Engineer: A phenylalanine sits on a strand of this site, with a tryptophan and a methionine-bearing loop nearby. The target is a DUF2147 domain-containing protein from Candidatus Yanofskybacteria, possibly just one domain of it.

Target sequence: MKKEYFLKCWVGPGMFPDERSICFKDKDGNDISGFVWAGAVDEENGLVRVDICNETLDVFLVTNGGWELFMSRRVWVPKDAIVIKNKEK

Starting 91-residue minibinder: MSIAERMVRGILRVAPDAELEEIPYPGRPGAANYTVNNRDLLIAASLEGDDVGVLILNMRKKKVKIYRYSNASEEDVERLVAESLRDVLSQ

Computed backbone of the complex, before any changes:
């Protein structure tokens, strides 16, 4: 069973056609923004695909390491900001 | 002088109190971006050939403005970033 993790975010245009800007809040409520590959974004639902690097009881440590985004940053986000989808269904 | 240094000069010309943090932009050597932490802005600039692009995202308002300048060069980046930011802040 493979799971995909998505972060709830606002989505806007990027500098380049294959790029989108995103904005979301970290675990402390700080506004975080960056650029992500357009193919990693579901603009209609405000979701960006992320990788889970670590977790605690209440938070996930996430990155979008596929395409230069959060610019290699890792960010702690609340678990309720993450949508989990099963690829087998 | 790098595009990142030119951006900083342009931003500080308009917002001298700006608290800047450079966010790496790997894979795009002709571009740079900064967050302005005390104003909730993300500012990016790019130079591709004779075109300068400036993107300004207001994180609080969830609004993006993109400025494209043709027939421009690296020497213009400081001025164009300043002009773009001045325009955003006047709105």

Analyst: All structures and outcomes here are computed, so they are plausible but unverified by measurement. Mutations are always in the binder, and each variant is compared with the working design, the best so far.

Engineer: Is predicted binding lower or higher after p.Tyr25His + p.Val64Ile + p.Arg68Tyr?

Analyst: Much lower. In the starting binder, loop residue Tyr25 hydrogen-bonds to target Glu19 and touches Phe35. On strand 5, Val64 meets target Trp10 and Pro13, and Arg68 hydrogen-bonds to the target's Met15 backbone. Both bonds may suffer, but the variant has no reliable placement to inspect.

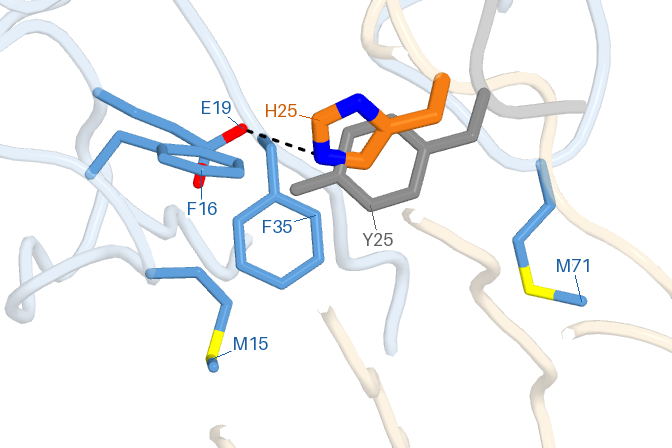
Close-up of p.Tyr25His near target Glu19 and Phe35, with the old side chain gray, the new one orange and target residues blue. The close-ups each come from a single predicted structure, whose polar contacts are dashed; some don't hold up in repeat predictions, and the text doesn't count them.

Engineer: Briefly: p.Arg28Ser + p.Leu55Pro + p.Val64Ile and binding?

Analyst: Predicted to impair it severely, leaving the docking uncertain. The binder's loop residue Arg28 lies against target Phe16 and pairs with Asp18, while Leu55, on strand 4, covers target Gly14, Met15 and Phe35. Serine drops the charge and proline lacks the backbone NH that strands pair through, so either could contribute.

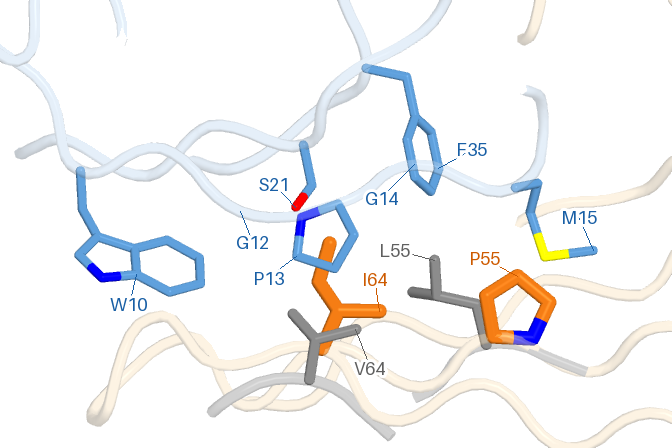
p.Val64Ile and p.Leu55Pro laid onto the earlier pose, near target Trp10, Pro13, Met15 and Phe35.

Engineer: Is the expected effect of p.Arg28Gln + p.Leu42Ile + p.Leu57Asp on affinity positive, negative or null?

Analyst: Strongly negative, with no dependable complex. Glutamine cannot keep Arg28's salt bridge, isoleucine reshapes strand 3 against target Phe35, and aspartate puts a charge where strand 4's Leu57 meets target Trp10. Burying that charge is probably costly, though nothing isolates it.

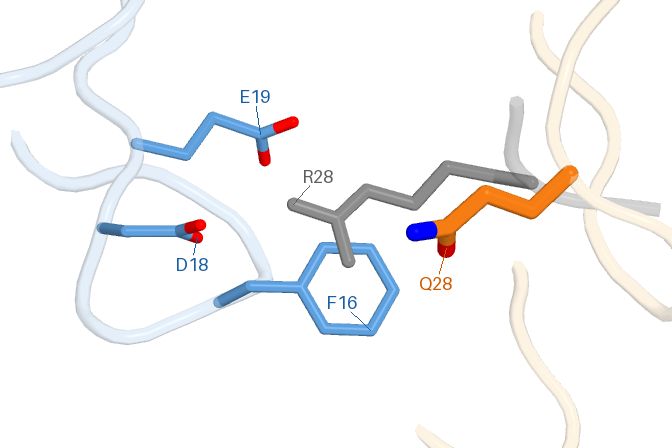
p.Arg28Gln laid onto the earlier pose, near target Phe16, Asp18 and Glu19.

Engineer: Judge the p.Ile23Gln + p.Leu55Phe variant: does predicted binding drop?

Analyst: No, it climbs, and this becomes the working design. The binder's Phe55 keeps leucine's contacts and also reaches target Ser21, while binder Tyr25 gains target Met15. In the binder's loop, Gln23 only grazes target Arg73, which isoleucine rested against. Fuller packing or a polar neighbor for that arginine could help.

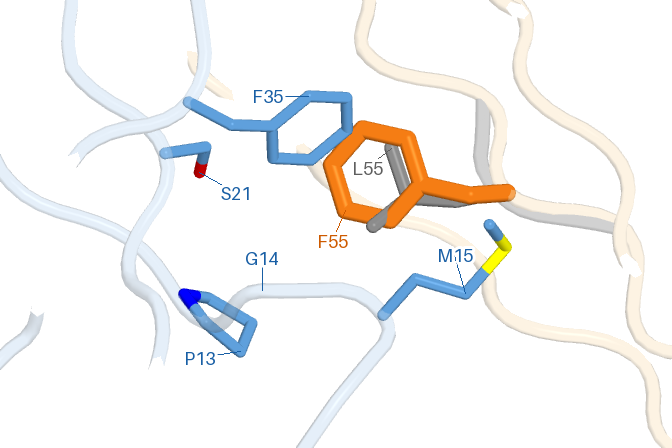
p.Leu55Phe among target Gly14, Met15, Ser21 and Phe35.

Engineer: Does p.Ala44Arg + p.Arg68Trp leave modelled binding lower or higher?

Analyst: Neither; it is essentially the same, so the working design stays. On binder strand 3, Arg44 keeps alanine's contacts with target Met15 and Phe35 and adds a salt bridge to Glu19. Binder Trp68 trades the backbone hydrogen bond for contact with target Met15 and Phe16. Neighboring contacts come and go, perhaps cancelling out.

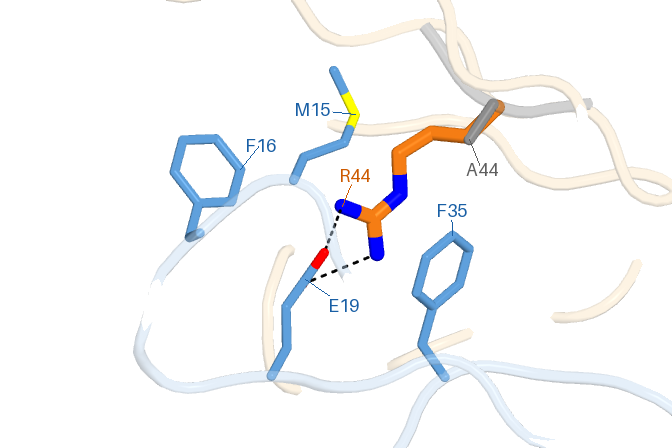
p.Ala44Arg beside target Met15, Glu19 and Phe35.

Engineer: In short, what does p.Arg28Asn + p.Met59Phe do to binding?

Analyst: It is predicted to impair it. The binder's Asn28 makes no lasting contact, whereas arginine touched target Phe16 and paired with Asp18 and, by now, Glu19. In another binder loop, Phe59 keeps target Ser33 but exchanges Cys23 for Asp31. Binder Arg60 gains a salt bridge to that aspartate, apparently too little compensation.

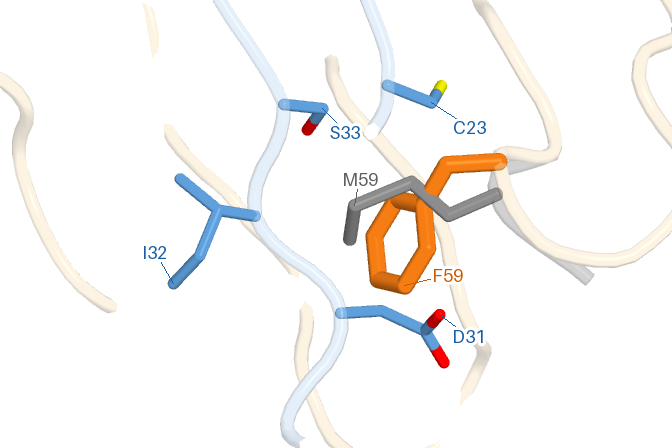
p.Met59Phe near target Cys23, Asp31 and Ser33.

Engineer: For p.Phe55Leu + p.Lys62Arg, is the computed effect positive, negative or null?

Analyst: Null, so the working design keeps Phe55 and Lys62. Leucine gives up target Ser21. On binder strand 5, Arg62 lies against target Trp10 and Cys23 as lysine did, though near the like charge of target Lys25. This cautions against crediting the earlier gain to Phe55 alone.

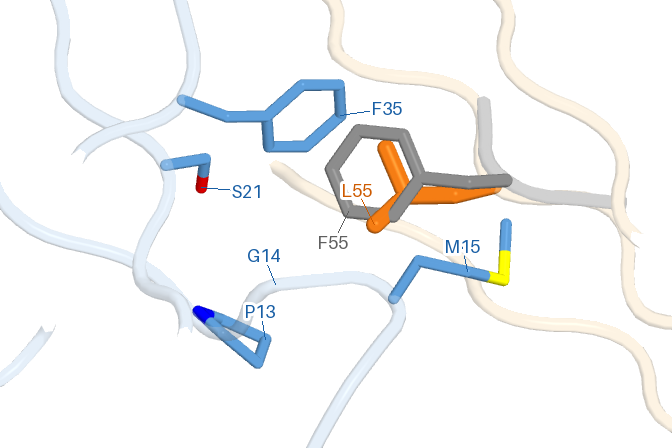
p.Phe55Leu among target Gly14, Met15, Ser21 and Phe35.

Engineer: Judge p.Ala15Asp + p.Leu42Phe + p.Ala44Arg: does expected binding drop?

Analyst: No, it rises, and all three mutations enter the working design. The binder's Phe42 spreads across target Ser33, Gly34 and Phe35, where leucine met only Phe35. A flat ring plausibly suits the surface that glycine leaves open. Binder Arg44 pairs with target Glu19, while binder Tyr25 lets go of Glu19, Met15 and Phe35. Binder loop position 15 makes no lasting contact either way.

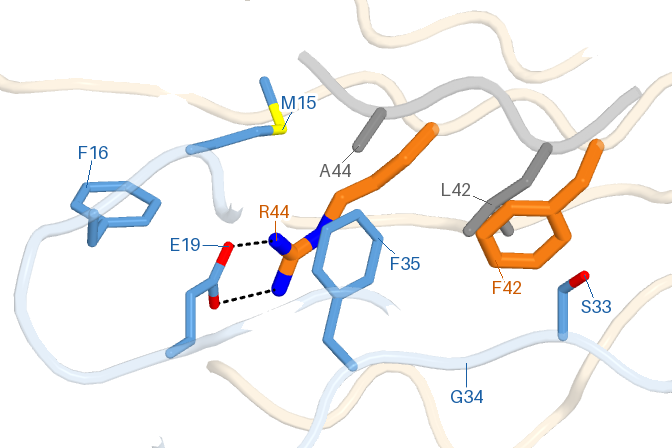
p.Ala44Arg and p.Leu42Phe near target Met15, Glu19, Ser33, Gly34 and Phe35.

Engineer: Is modelled binding lower or higher with p.Glu21Ala + p.Phe42Asn?

Analyst: Far lower. The binder's Asn42 hydrogen-bonds to target Ser33 but abandons Gly34 and Phe35. Position 21, on binder strand 1, has no persistent target contact before or after, so the lost ring is the likelier cause. Polar bonding seems a poor substitute for that coverage.

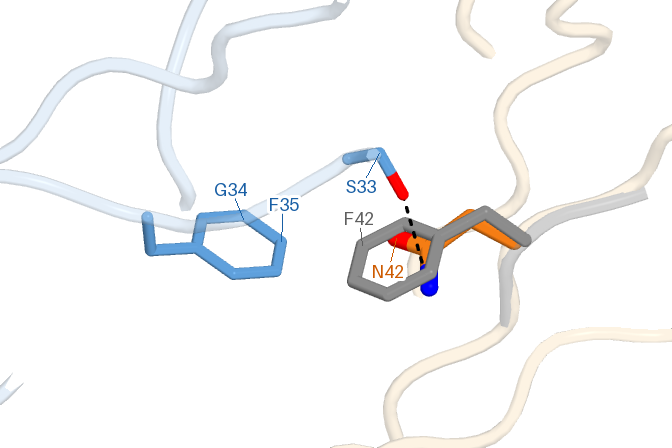
p.Phe42Asn beside target Ser33, Gly34 and Phe35.

Engineer: Briefly: p.Phe42Leu + p.Val54Ile and binding?

Analyst: Impairs it, by prediction. The binder's Leu42 retains target Phe35 but loses Ser33 and Gly34, and binder Ile66 slips off target Pro13. On strand 4, binder position 54 just brushes target Met15 with either side chain. This again suggests that position 42 benefits from a broad ring.

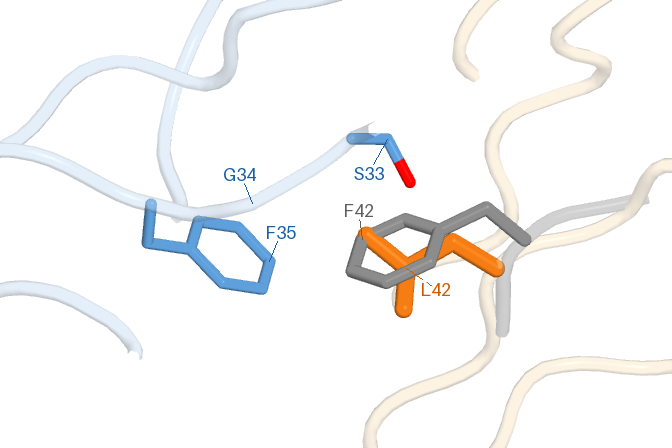
p.Phe42Leu beside target Ser33, Gly34 and Phe35.

Engineer: Is the predicted effect of p.Met59Leu + p.Lys62Glu positive, negative or null?

Analyst: Sharply negative, and the binder's position becomes uncertain. In the working design, Met59 touches target Cys23 and Asp31, and Lys62 lies along target Trp10 and Cys23. Branched leucine may fit less well than flexible methionine, and glutamate offers the tryptophan less hydrocarbon and the opposite charge.

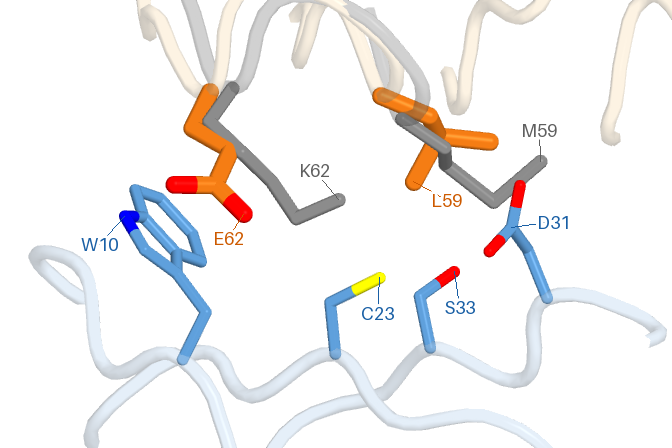
p.Met59Leu and p.Lys62Glu near target Trp10, Cys23 and Asp31.

Engineer: Judge p.Arg44Ala + p.Ser46Glu + p.Lys62Pro: does computed binding fall?

Analyst: Yes, steeply, and no trustworthy arrangement emerges. Alanine removes the salt bridge to target Glu19, though earlier designs dock without it. Glutamate brings charge to strand 3 where Ser46 touches target Met15, and proline may distort strand 5 beside target Trp10. Their shares cannot be separated.

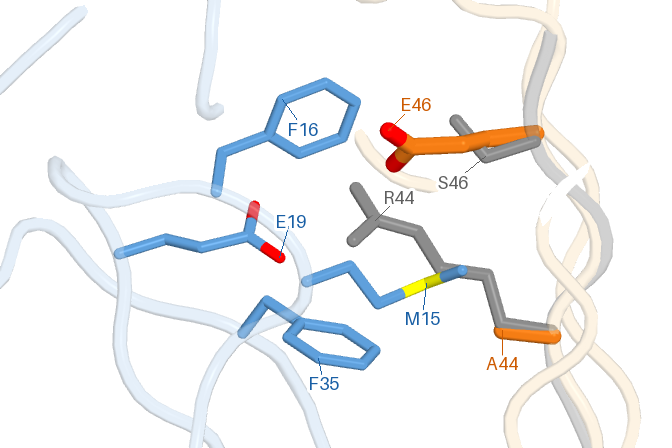
p.Arg44Ala and p.Ser46Glu laid onto the earlier pose, near target Met15, Phe16, Glu19 and Phe35.

Engineer: After p.Pro26Arg + p.Asn33Asp, is expected binding lower or higher?

Analyst: Neither, so the working design stands. The binder's loop residue Arg26 reaches target Ser72, where proline had no regular partner. On strand 2, binder position 33 only skims target Phe35 before and after. Both changes appear peripheral.

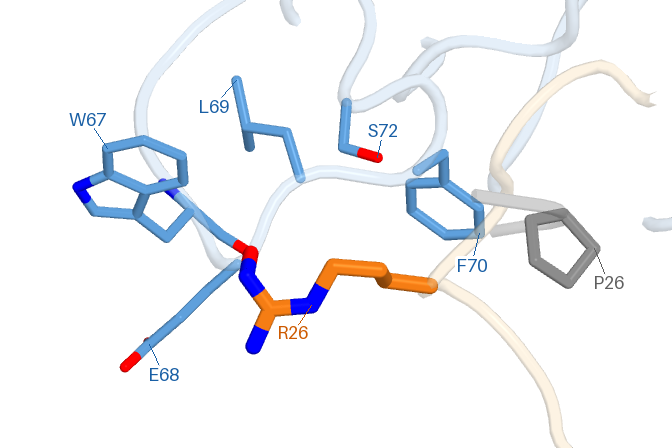
p.Pro26Arg near target Glu68, Phe70 and Ser72, with the old binder laid onto the new pose.

Engineer: In brief, p.Gly27Trp + p.Arg28Ala + p.Gly53Trp and binding?

Analyst: Predicted to impair it badly, with no convincing docking. The binder's Gly27, in a loop, and Gly53, on strand 4, lightly touch target Met71 and Met15 respectively. Tryptophans there could crowd the interface or strain the backbone, while alanine removes Arg28's salt bridges to target Asp18 and Glu19.

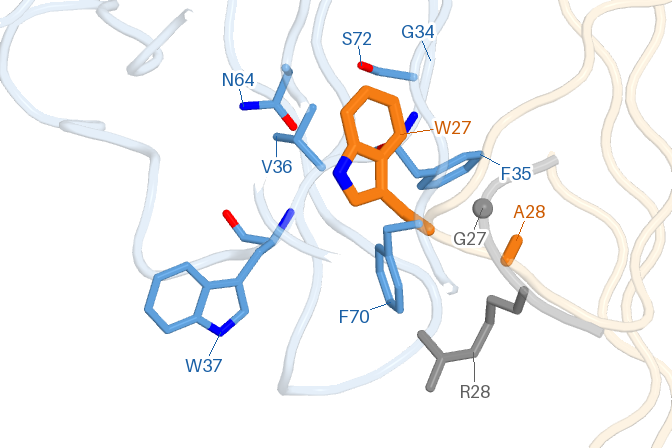
p.Gly27Trp and p.Arg28Ala laid onto the earlier pose, with target Phe35, Trp37, Phe70 and Ser72.

Engineer: Is the modelled effect of p.Pro26Arg + p.Arg68Trp positive, negative or null?

Analyst: Null, and neither is kept. The binder's Arg26 now forms a salt bridge to target Glu68 and a backbone hydrogen bond to Ser72. Binder Trp68 again swaps its predecessor's hydrogen bond for contact with target Met15 and Phe16. The contacts do not explain why these additions bring no gain.

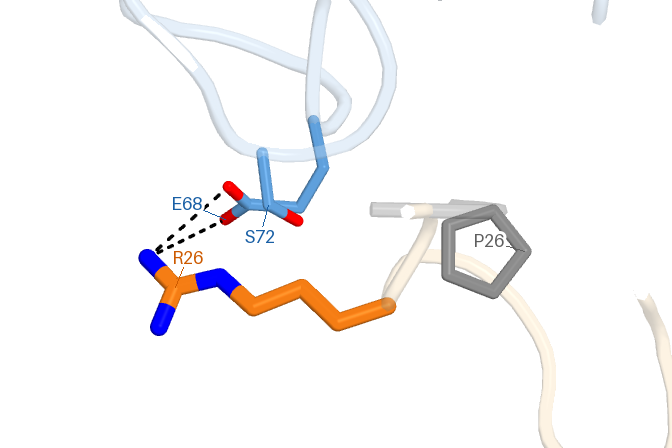
p.Pro26Arg beside target Glu68 and Ser72, with the old binder laid onto the new pose.

Engineer: Judge p.Ser46Lys + p.Gly53His + p.Leu57Ile: does predicted binding drop?

Analyst: Yes, heavily, leaving the complex ill-defined. Lysine and histidine replace small binder residues beside target Met15, and isoleucine moves the branch point of the side chain facing target Trp10. Crowding is plausible, but no single mutation can be blamed.

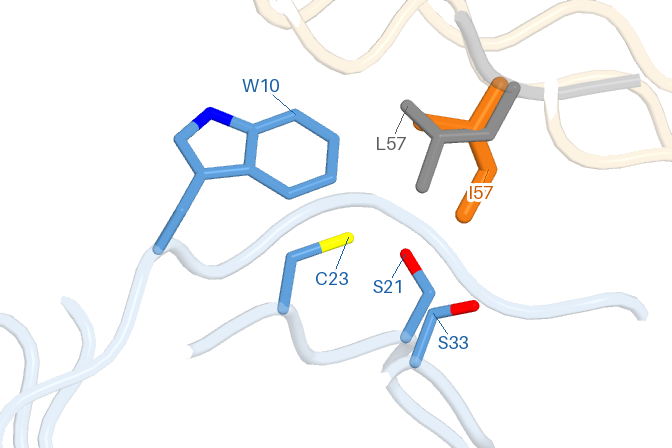
p.Leu57Ile near target Trp10, Ser21, Cys23 and Ser33.

Engineer: Which design comes out best?

Analyst: The one carrying p.Ala15Asp + p.Ile23Gln + p.Leu42Phe + p.Ala44Arg + p.Leu55Phe. It is predicted to bind better than the start, with a confidently modelled interface in which binder Gln23 hydrogen-bonds to target Arg73.

Final sequence: MSIAERMVRGILRVDPDAELEEQPYPGRPGAANYTVNNRDLFIRASLEGDDVGVFILNMRKKKVKIYRYSNASEEDVERLVAESLRDVLSQ

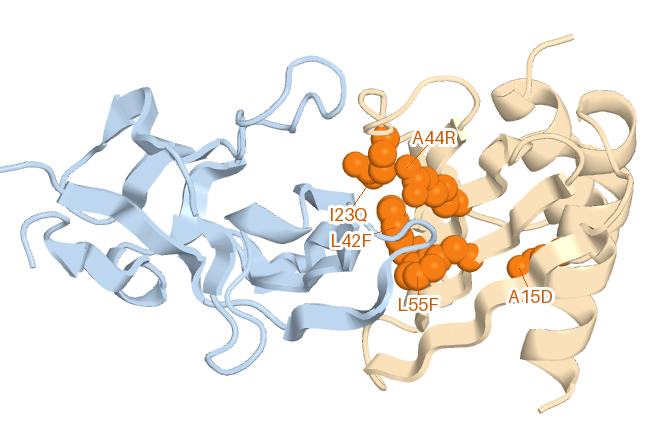
The whole final complex, target pale blue and binder pale orange, with side chains that differ from the start as orange spheres.

Engineer: What does this target want from a binder?

Analyst: The predictions favor a largely nonpolar sheet face with positive charges beside it. Binder position 42 prefers an aromatic ring over target Ser33, Gly34 and Phe35, and position 55 takes phenylalanine or leucine against target Met15 and Phe35. Arginines at binder positions 28 and 44 complement the target's acidic Asp18 and Glu19. Around target Trp10, Pro13 and Cys23, the favored design retains Leu57, Met59, Val64, Ile66 and a long basic residue at 62. Binder positions 26 and 68 seem more tolerant.

The predictions disfavor shrinking Phe42, replacing Arg28, prolines in these strands, acids facing target Trp10, and bulk at binder positions 27, 46 and 53. Each warning rests on combined mutations, so it remains an inference.